The binder covers a target surface made of a strand edge, the side of a helix that carries both positive and negative charge, and several loops rich in hydrophobic side chains. The target is a dinitrogenase iron-molybdenum cofactor biosynthesis domain-containing protein from Planctomycetota, possibly one domain of it, and the binder is a 123-residue nanobody.

Target sequence: MKVAISVWQNKISSVFDFADKLLLIDLENGIEKSRKEITLTEQSGPERAARLRRLGVHVLICGAISRALAEMLTSSGIQVLSFLAGSTEQILAAYKTGNLSLPQYALPNVWVGAPRGFRRRRARRGRRR

Starting nanobody: QVQLVESGGGLVQAGGSLRLSCAASGATSRFYYDTWFRQAPGKEREFVAAVDRSDGSTTYLPSVKGRFTISRDNAKNTVYLQMSSLKPEDTAVYYCGGGEPYPGVISGFVIYWGQGTQVTVSS

Modelled complex:
């Protein structure tokens, strides 16, 4: 499985539509087999989507993404995990362990789209609201 | 069709204030968040502020917290960024954005962008 992470200076790039670099990671059964950083020179959304298709990307991990670009990627069968923030290594580790839904990884450091199950596991007995 | 149009940018001295506006039109009732981003020359576009439409809670880039205030006027379908105590490092093009869920985007949102408004803070 090939995972692309949109990066800037060791952090998730804030907006994929304008990102300059991808970290490409080959995962097999949750184990990292290889990685390389590539430069995105494509300027338009359609060209960026075509590049990710040619690279064989299965999953894109990024910050903000426009609807038009997200549509092109998802219609090509690429899964998109968007609105994430933090260091590249923290995000990758969280992805490998299934913890990306935690609020600390959400741009703008606010919980966005986290599963309800995260919140429902807290004990509610005795809380006053 | 969604359209976002920013206004209120300009040249201001350090320590000054500006109020940015973002007028939205089209199918924007689906937005869960209204946002402001900014982009300085040679830098990536960075998050500045967001307001959650459901509960009005706000989030800010740490370097602007206490100086900038995001707000929304539902009747005018307009989002504001009140900027005060401006510094030269706040010089950027400011973009408003609206975030909504999209099928096939897991654990996140897609964003719509405006065209941007220039803010220049002179020392």
């Amino acid at each position: 499985m090939k995972v692309a992470i949109s990066v800037w200076q060791n952090k998730i790039s804030s907006v994929f539509d304008f990102a300059d670099k991808l970290l490409l990671i080959d995962l097999e059964n949750g184990i990292e087999k290889s990685r390389k950083e590539i430069t995105l020179t494509e300027q338009s959304g359609p060209e960026r989507a075509a590049r990710l298709r040619r690279l064989g990307v299965h999953v894109l991990i990024c910050g903000a993404i426009s609807r038009a670009l997200a549509e092109m990627l998802t219609s090509s069968g690429i899964q998109v995990l968007s609105f994430l923030a933090g260091s590249t290594e923290q995000i990758l580790a969280a992805y490998k362990t299934g913890n990306l839904s935690l609020p600390q990884y959400a741009l703008p450091n606010v919980w966005v789209g986290a599963p309800r199950g995260f919140r429902r596991r807290r004990a509610r007995r005795g809380r006053r609201r | 069709q969604v359209q976002l149009v920013e206004s209120g940018g300009g040249l201001v001295q350090a320590g000054g204030s500006l109020r940015l506006s973002c007028a939205a039109s089209g199918a924007t009732s689906r937005f869960y968040y209204d946002t402001w981003f900014r982009q300085a020359p040679g830098k990536e576009r960075e998050f500045v502020a967001a307001v959650d439409r459901s509960d009005g809670s706000t989030t800010y880039l740490p370097s602007v917290k206490g100086r900038f205030t995001i707000s929304r006027d539902n009747a005018k379908n307009t989002v504001y960024l009140q900027m005060s105590s401006l510094k030269p490092e706040d010089t950027a093009v400011y973009y408003c954005g609206g975030g909504e869920p999209y099928p096939g985007v897991i654990s996140g949102f897609v964003i719509y962008w405006g065209q941007g408004t220039q803010v220049t803070v002179s020392s």

Numbering runs sequentially along each chain and follows no antibody scheme. The nanobody's third binding loop, CDR3, lies along the target's strand and helix, while CDR1, CDR2 and part of the framework meet the loops. Every structure and every effect on binding here is computed from a predicted interface, and none is measured. Each mutant is built on and compared with the baseline, meaning the best design so far.

What does Y102R do? In CDR3, Tyr102 rests against Arg67 and Glu71 of the target helix.

Result: The mutant ranks far worse and is dropped. It has no reliable placement on the target. Arginine could in principle pair with Glu71, but it removes a ring and probably brings positive charge too near Arg67.

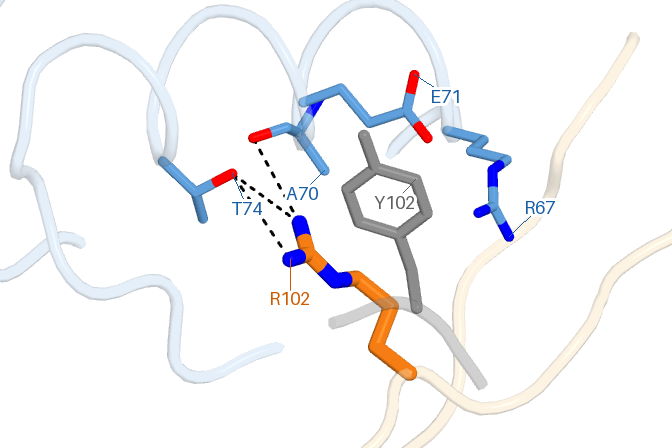
Y102R beside target Arg67, Ala70, Glu71 and Thr74, with the old side chain gray, the new one orange and target residues blue. These views use one predicted model apiece and draw its polar contacts as dashes; the text counts only contacts that most of the models share.

How does Y102F compare? It removes only the hydroxyl from the ring lying against target Arg67 and Glu71.

Result: The rank is about the same, so tyrosine stays. The binder shifts, Phe102 keeps both contacts and adds target Ala70, and binder Glu100 forms a salt bridge with Arg67. The hydroxyl appears dispensable.

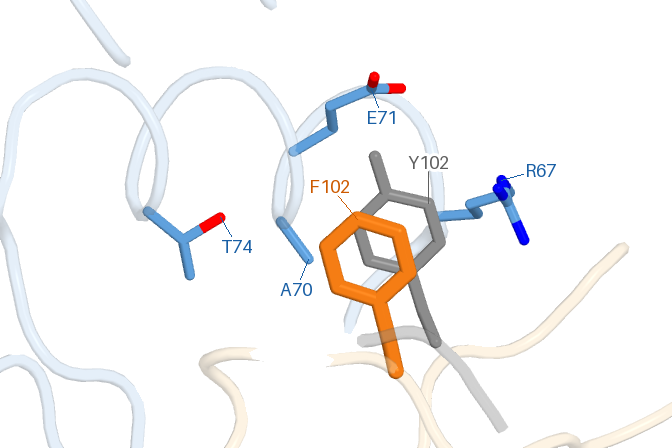
Y102F with target Arg67, Ala70, Glu71 and Thr74.

What follows from G108A? Gly108, in CDR3, only grazes target Ser82 and Phe83, and alanine adds a methyl group.

Result: This one ranks worse and is not kept. Ala108 brushes Ser82 alone, and the binder moves, bringing its Glu100 into a salt bridge with target Arg67 and its Val110 against target Ser66. The loop may need glycine's small size or backbone freedom here.

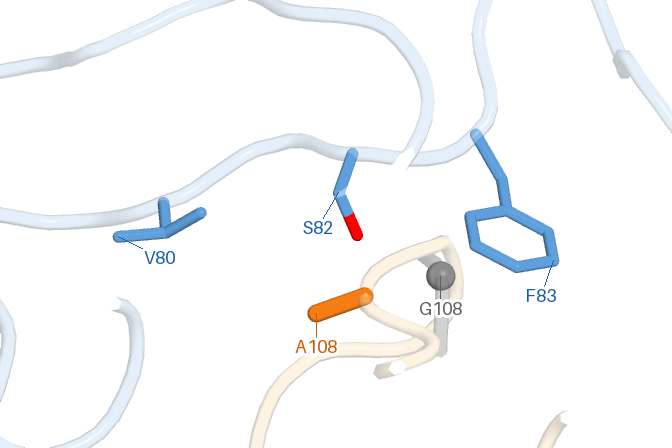
G108A near target Val80, Ser82 and Phe83.

How does V105I+F109M+V110S fare? Within CDR3, Val105 touches target Val80, Phe109 leans on target Phe83 while its backbone hydrogen-bonds to Ser82, and Val110 meets target Arg67.

Result: The combination ranks worse and is discarded. Its position on the target is uncertain. Losing an aromatic ring and a small hydrophobic contact could both matter, but no single substitution can be blamed.

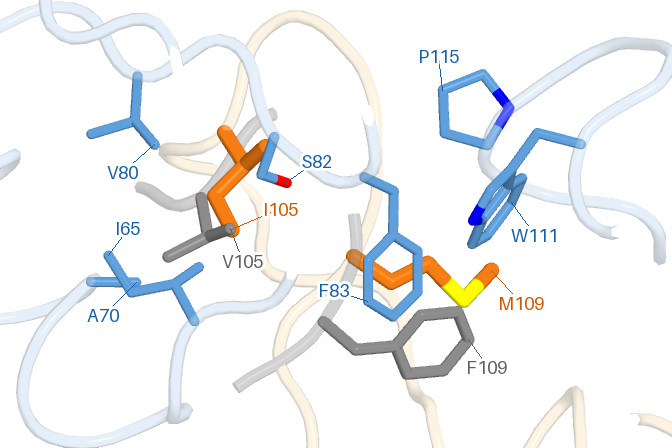
F109M and V105I among target Ile65, Ala70, Val80, Ser82, Phe83, Trp111 and Pro115.

What happens with Y102N? A short polar amide replaces the ring that lies on target Arg67 and Glu71.

Result: Asparagine ranks worse, leaving the baseline unchanged. Asn102 hydrogen-bonds to Glu71 and binder Glu100 gains a salt bridge to Arg67, but the ring's packing is gone. Taken with the arginine and phenylalanine mutants, this suggests that the helix prefers a broad, uncharged aromatic face.

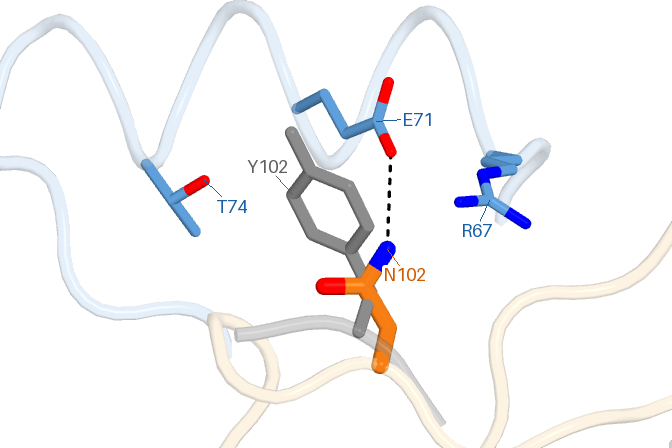
Y102N with target Arg67, Glu71 and Thr74.

What is the effect of G108E? It puts a negative side chain where glycine skims target Ser82 and Phe83.

Result: It ranks worse, and glycine remains. No dependable complex is predicted. Since uncharged alanine also loses ground, added bulk or lost flexibility is a likelier common cause than charge.

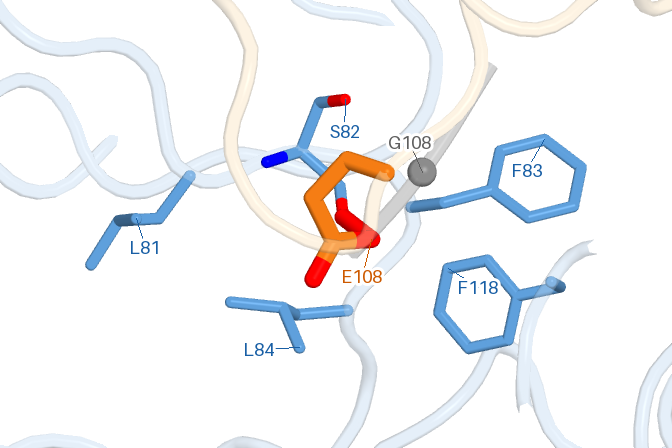
G108E near target Leu81, Ser82, Phe83, Leu84 and Phe118.

How does V110L compare? Binder Val110 sits against target Arg67, and leucine is similarly hydrophobic but longer.

Result: Leucine ranks worse and is set aside. The binder's placement is too uncertain for contacts to explain why. Valine's compact shape, branched next to the backbone, may suit this stretch of CDR3.

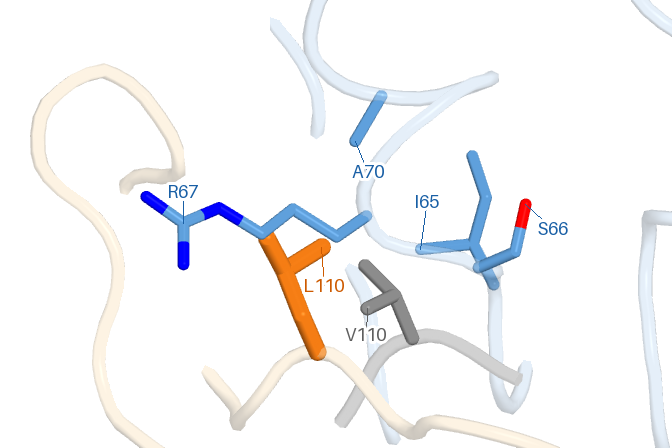
V110L beside target Ile65, Ser66, Arg67 and Ala70.

What does G99L do? Gly99, near the start of CDR3, makes no consistent contact with the target.

Result: The mutant ranks better and becomes the baseline. The binder shifts, with Leu99 settling against target Phe83 and framework Phe47 reaching target Trp111. Leucine probably fills a space beside the phenylalanine ring and buries more hydrophobic surface.

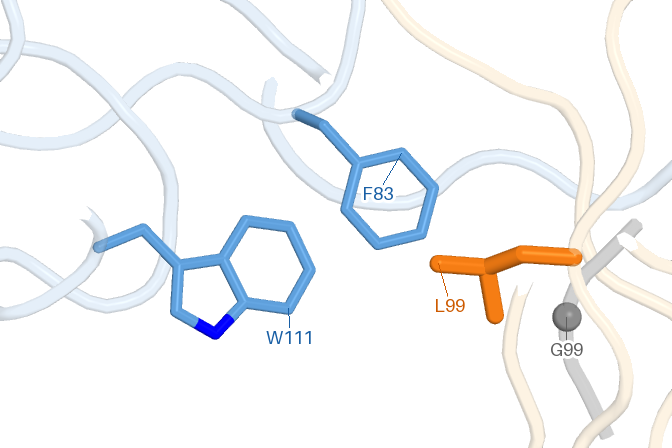
G99L with target Phe83 and Trp111.

What comes of Y32F+S107I+Y112N? Tyr32 in CDR1 brushes target Arg116. In CDR3, Ser107 has only glancing contact with target Val80, Leu81, Ser82 and Leu84, and Tyr112 lies against target Arg67.

Result: Together they rank far better, and all three are carried forward. Ile107 nestles among target Leu81, Leu100, Ser101 and Phe118, and its backbone hydrogen-bonds with Ser82. Binder Phe32 and Phe109 press against Arg116, while Asn112 scarcely reaches Arg67. Elsewhere, binder Arg30 approaches the like-charged Arg67, Glu44 loses a hydrogen bond to target Ser14, and Phe47 leaves target Trp111. Filling a hydrophobic pocket with isoleucine is a plausible explanation, though this mutant alone cannot assign credit.

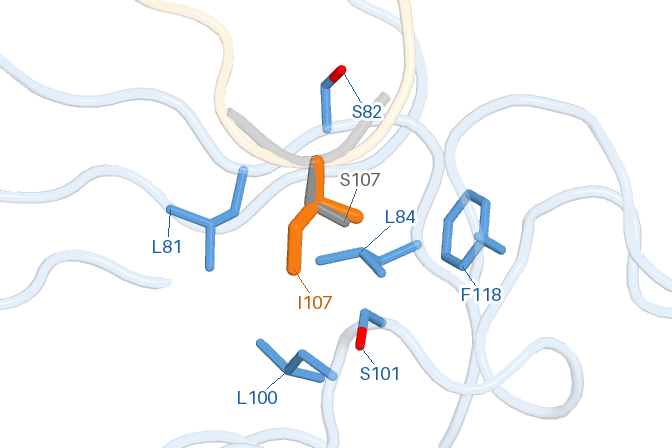
S107I among target Leu81, Ser82, Leu84, Leu100, Ser101 and Phe118.

What does the reversal N112Y show? Binder Asn112 makes only faint contact with target Arg67.

Result: The ranking hardly moves, and Asn112 stays. Tyrosine lies against Arg67 again, while both the salt bridge from binder Glu100 and the close approach of binder Arg30 disappear. Y112N therefore seems unnecessary for the preceding gain.

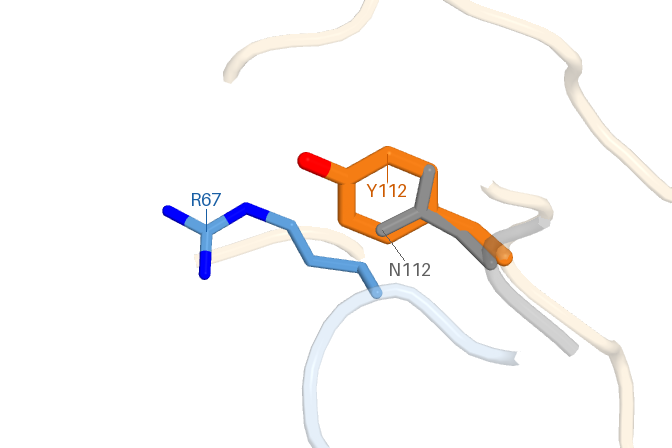
N112Y beside target Arg67.

What about the reversal F32Y? Binder Phe32 rests on target Arg116.

Result: It ranks level with the baseline, which keeps Phe32. Tyrosine makes the same contact, so either ring appears to serve. With neither reversal mattering much, S107I is the likely source of the triple mutant's gain.

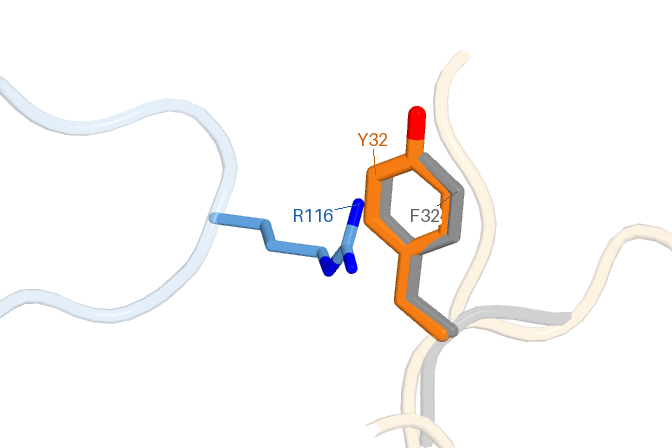
F32Y beside target Arg116.

How does I107R fare? Binder Ile107 contacts target Leu81, Leu100, Ser101 and Phe118, and pairs its backbone with Ser82.

Result: Arginine ranks worse, so isoleucine is retained. Arg107 lies along target Leu84 and Leu100 and hydrogen-bonds to the Leu100 backbone, but gives up Leu81, Ser101, Phe118 and the Ser82 pairing. Binder Tyr33 and Phe109 also lose contacts with target Arg116. A long, charged side chain probably fits this largely nonpolar pocket less well.

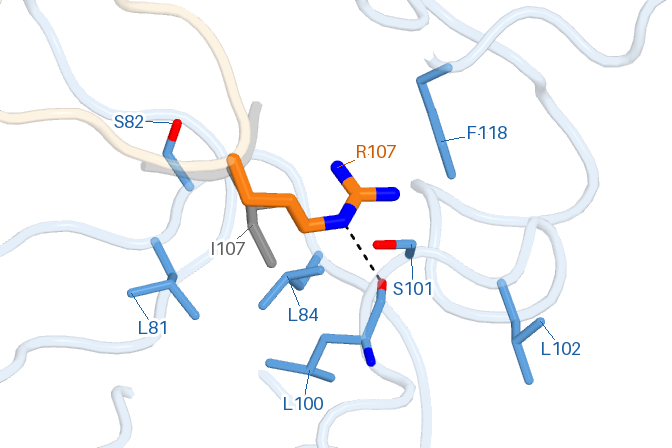
I107R among target Leu81, Ser82, Leu84, Leu100, Ser101 and Phe118.

What happens with I106P? Ile106 in CDR3 touches target Gln79 and shares a backbone hydrogen bond with Val80.

Result: Proline ranks better and joins the baseline. Pro106 contacts target Gln79 and Leu81, and binder Phe109 gains target Gly117. The bond to Val80 is gone, and Ile107 loses a hydrogen bond to Ser82 while keeping their backbone pairing. Proline's ring may hold the loop in a shape that suits the strand, outweighing those losses.

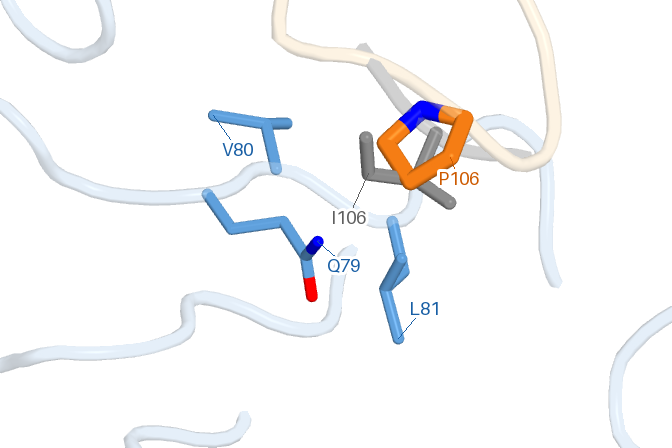
I106P along target Gln79, Val80 and Leu81.

What does Y33R+G108L+I111F do? Tyr33 in CDR1 lies against target Trp111 and Pro115 and hydrogen-bonds to the Arg116 backbone. Binder Gly108 skims target Ser82, Phe83, Gly117 and Phe118. Ile111 in CDR3 touches Phe83 and pairs its backbone with target Ile65 and Arg67.

Result: The set ranks far worse and is rejected, with no trustworthy arrangement of the complex. Leucine at 108 fits the earlier trouble with replacing that glycine, and Arg33 might repel Arg116, but the effects cannot be separated.

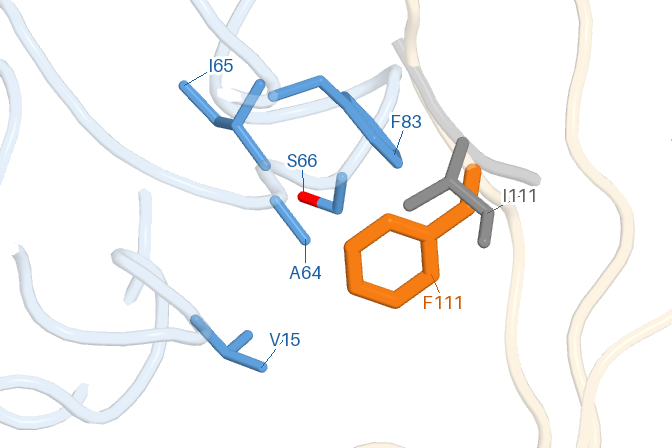
I111F with target Val15, Ala64, Ile65, Ser66 and Phe83.

How does F109W compare? Binder Phe109 contacts target Phe83, Arg116 and Gly117, and its backbone hydrogen-bonds to Ser82.

Result: The two rank about equally, so phenylalanine stays. Trp109 keeps Ser82, Phe83 and Gly117 and trades Arg116 for target Arg121, while binder Phe32 and Tyr33 lose their hold on Arg116. The larger ring seems to redistribute contacts without net benefit.

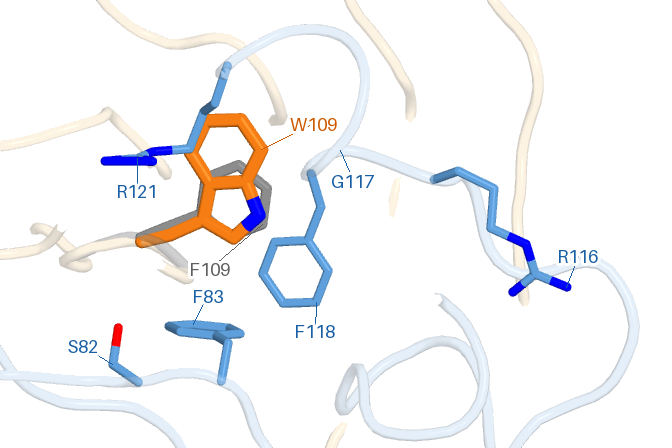
F109W among target Ser82, Phe83, Arg116, Gly117, Phe118 and Arg121.

What follows from F32Y+Y33M+I111F? Binder Phe32 and Tyr33 both engage target Arg116, and Tyr33 also covers target Trp111 and Pro115. Binder Ile111 meets target Phe83 and the backbones of Ile65 and Arg67.

Result: This mutant ranks far worse and is not adopted. Tyr32 moves to target Gly117, and Met33 retains only Trp111. Binder Phe111 keeps isoleucine's contacts and adds target Ala64, Phe109 gains target Phe118, and Glu44 loses its bond to the target Ser14 backbone. F32Y was neutral on an earlier baseline, so suspicion falls on the missing ring at 33, the extra bulk at 111, or both.

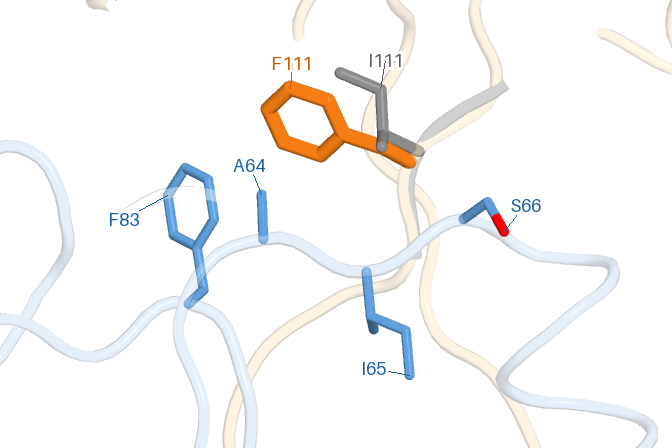
I111F with target Ala64, Ile65, Ser66 and Phe83.

What is the effect of T59R? Thr59 in CDR2 rests against target Val110 and Trp111.

Result: The rank is essentially unchanged, and threonine remains. Arg59 stretches across target Asn109, Val110 and Val112. Binder Tyr33 loses target Pro115 and its bond to Arg116, and binder Pro62 leaves target Val110. The gains and losses may cancel.

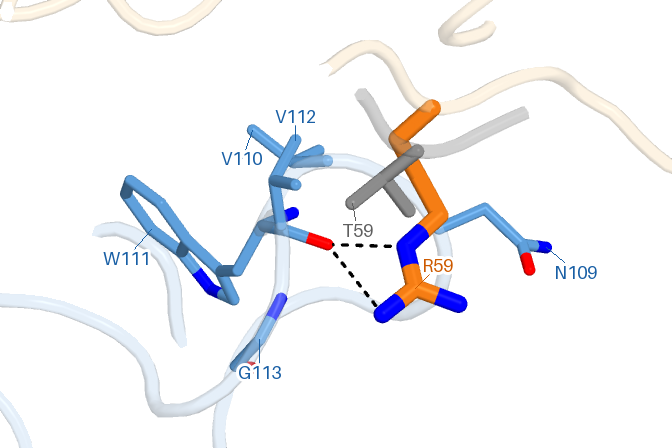
T59R along target Asn109, Val110, Trp111, Val112 and Gly113.

What does L99W do? Binder Leu99 lies against target Phe83, and tryptophan offers a much larger hydrophobic surface.

Result: Tryptophan ranks far worse, so leucine is kept. Trp99 touches target Phe83 and Leu107, but binder Tyr33 swaps target Trp111 for Phe83, Phe32 loses its backbone bond to target Arg116, and Thr59 leaves target Val110. A space that accommodates leucine is probably too small for tryptophan without displacing its neighbors.

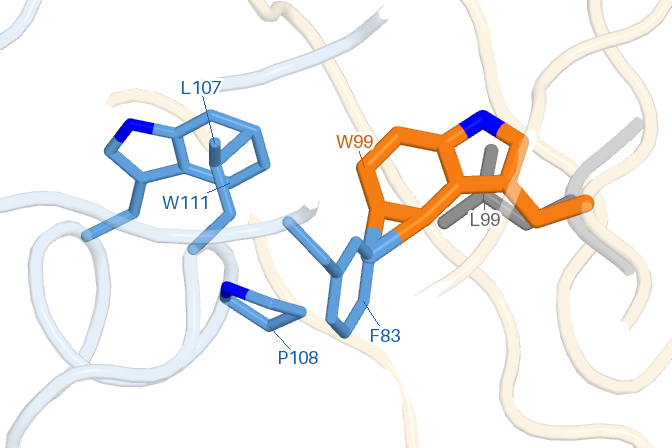
L99W among target Phe83, Leu107, Pro108 and Trp111.

The best design overall is Y32F+G99L+I106P+S107I+Y112N. It ranks far better than the starting nanobody, and its interface is predicted with confidence.

Final sequence: QVQLVESGGGLVQAGGSLRLSCAASGATSRFFYDTWFRQAPGKEREFVAAVDRSDGSTTYLPSVKGRFTISRDNAKNTVYLQMSSLKPEDTAVYYCGGLEPYPGVPIGFVINWGQGTQVTVSS

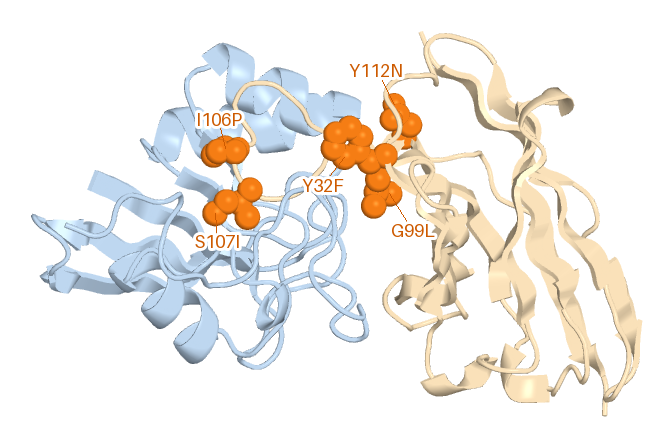
The whole final complex, with the target pale blue, the binder pale orange and the side chains that differ from the start as orange spheres.

The predictions favor a CDR3 that pairs its backbone with the target at Val80, Ser82, Ile65 and Arg67 and carries well-sized hydrophobic side chains. On the binder, that means isoleucine at 107 for the pocket of target Leu81, Leu100 and Phe118, leucine at 99 against target Phe83, and proline at 106 along the strand. Aromatic rings suit position 102 on the helix, 109 beside target Phe83, and 32 against target Arg116, with some freedom in the choice of ring. Binder Gly108 and Val110 are best left in place, as are Tyr33 and Ile111, although the evidence for that last pair comes only from combined substitutions. Positions 59 and 112 tolerate the alternatives tried.

The predictions disfavor arginine at binder position 102 or 107, a short polar residue at 102, the side chains tried at 108, leucine at 110 and tryptophan at 99. On this surface, the expected gains in binding come mainly from filling hydrophobic space without disturbing the contacts around it.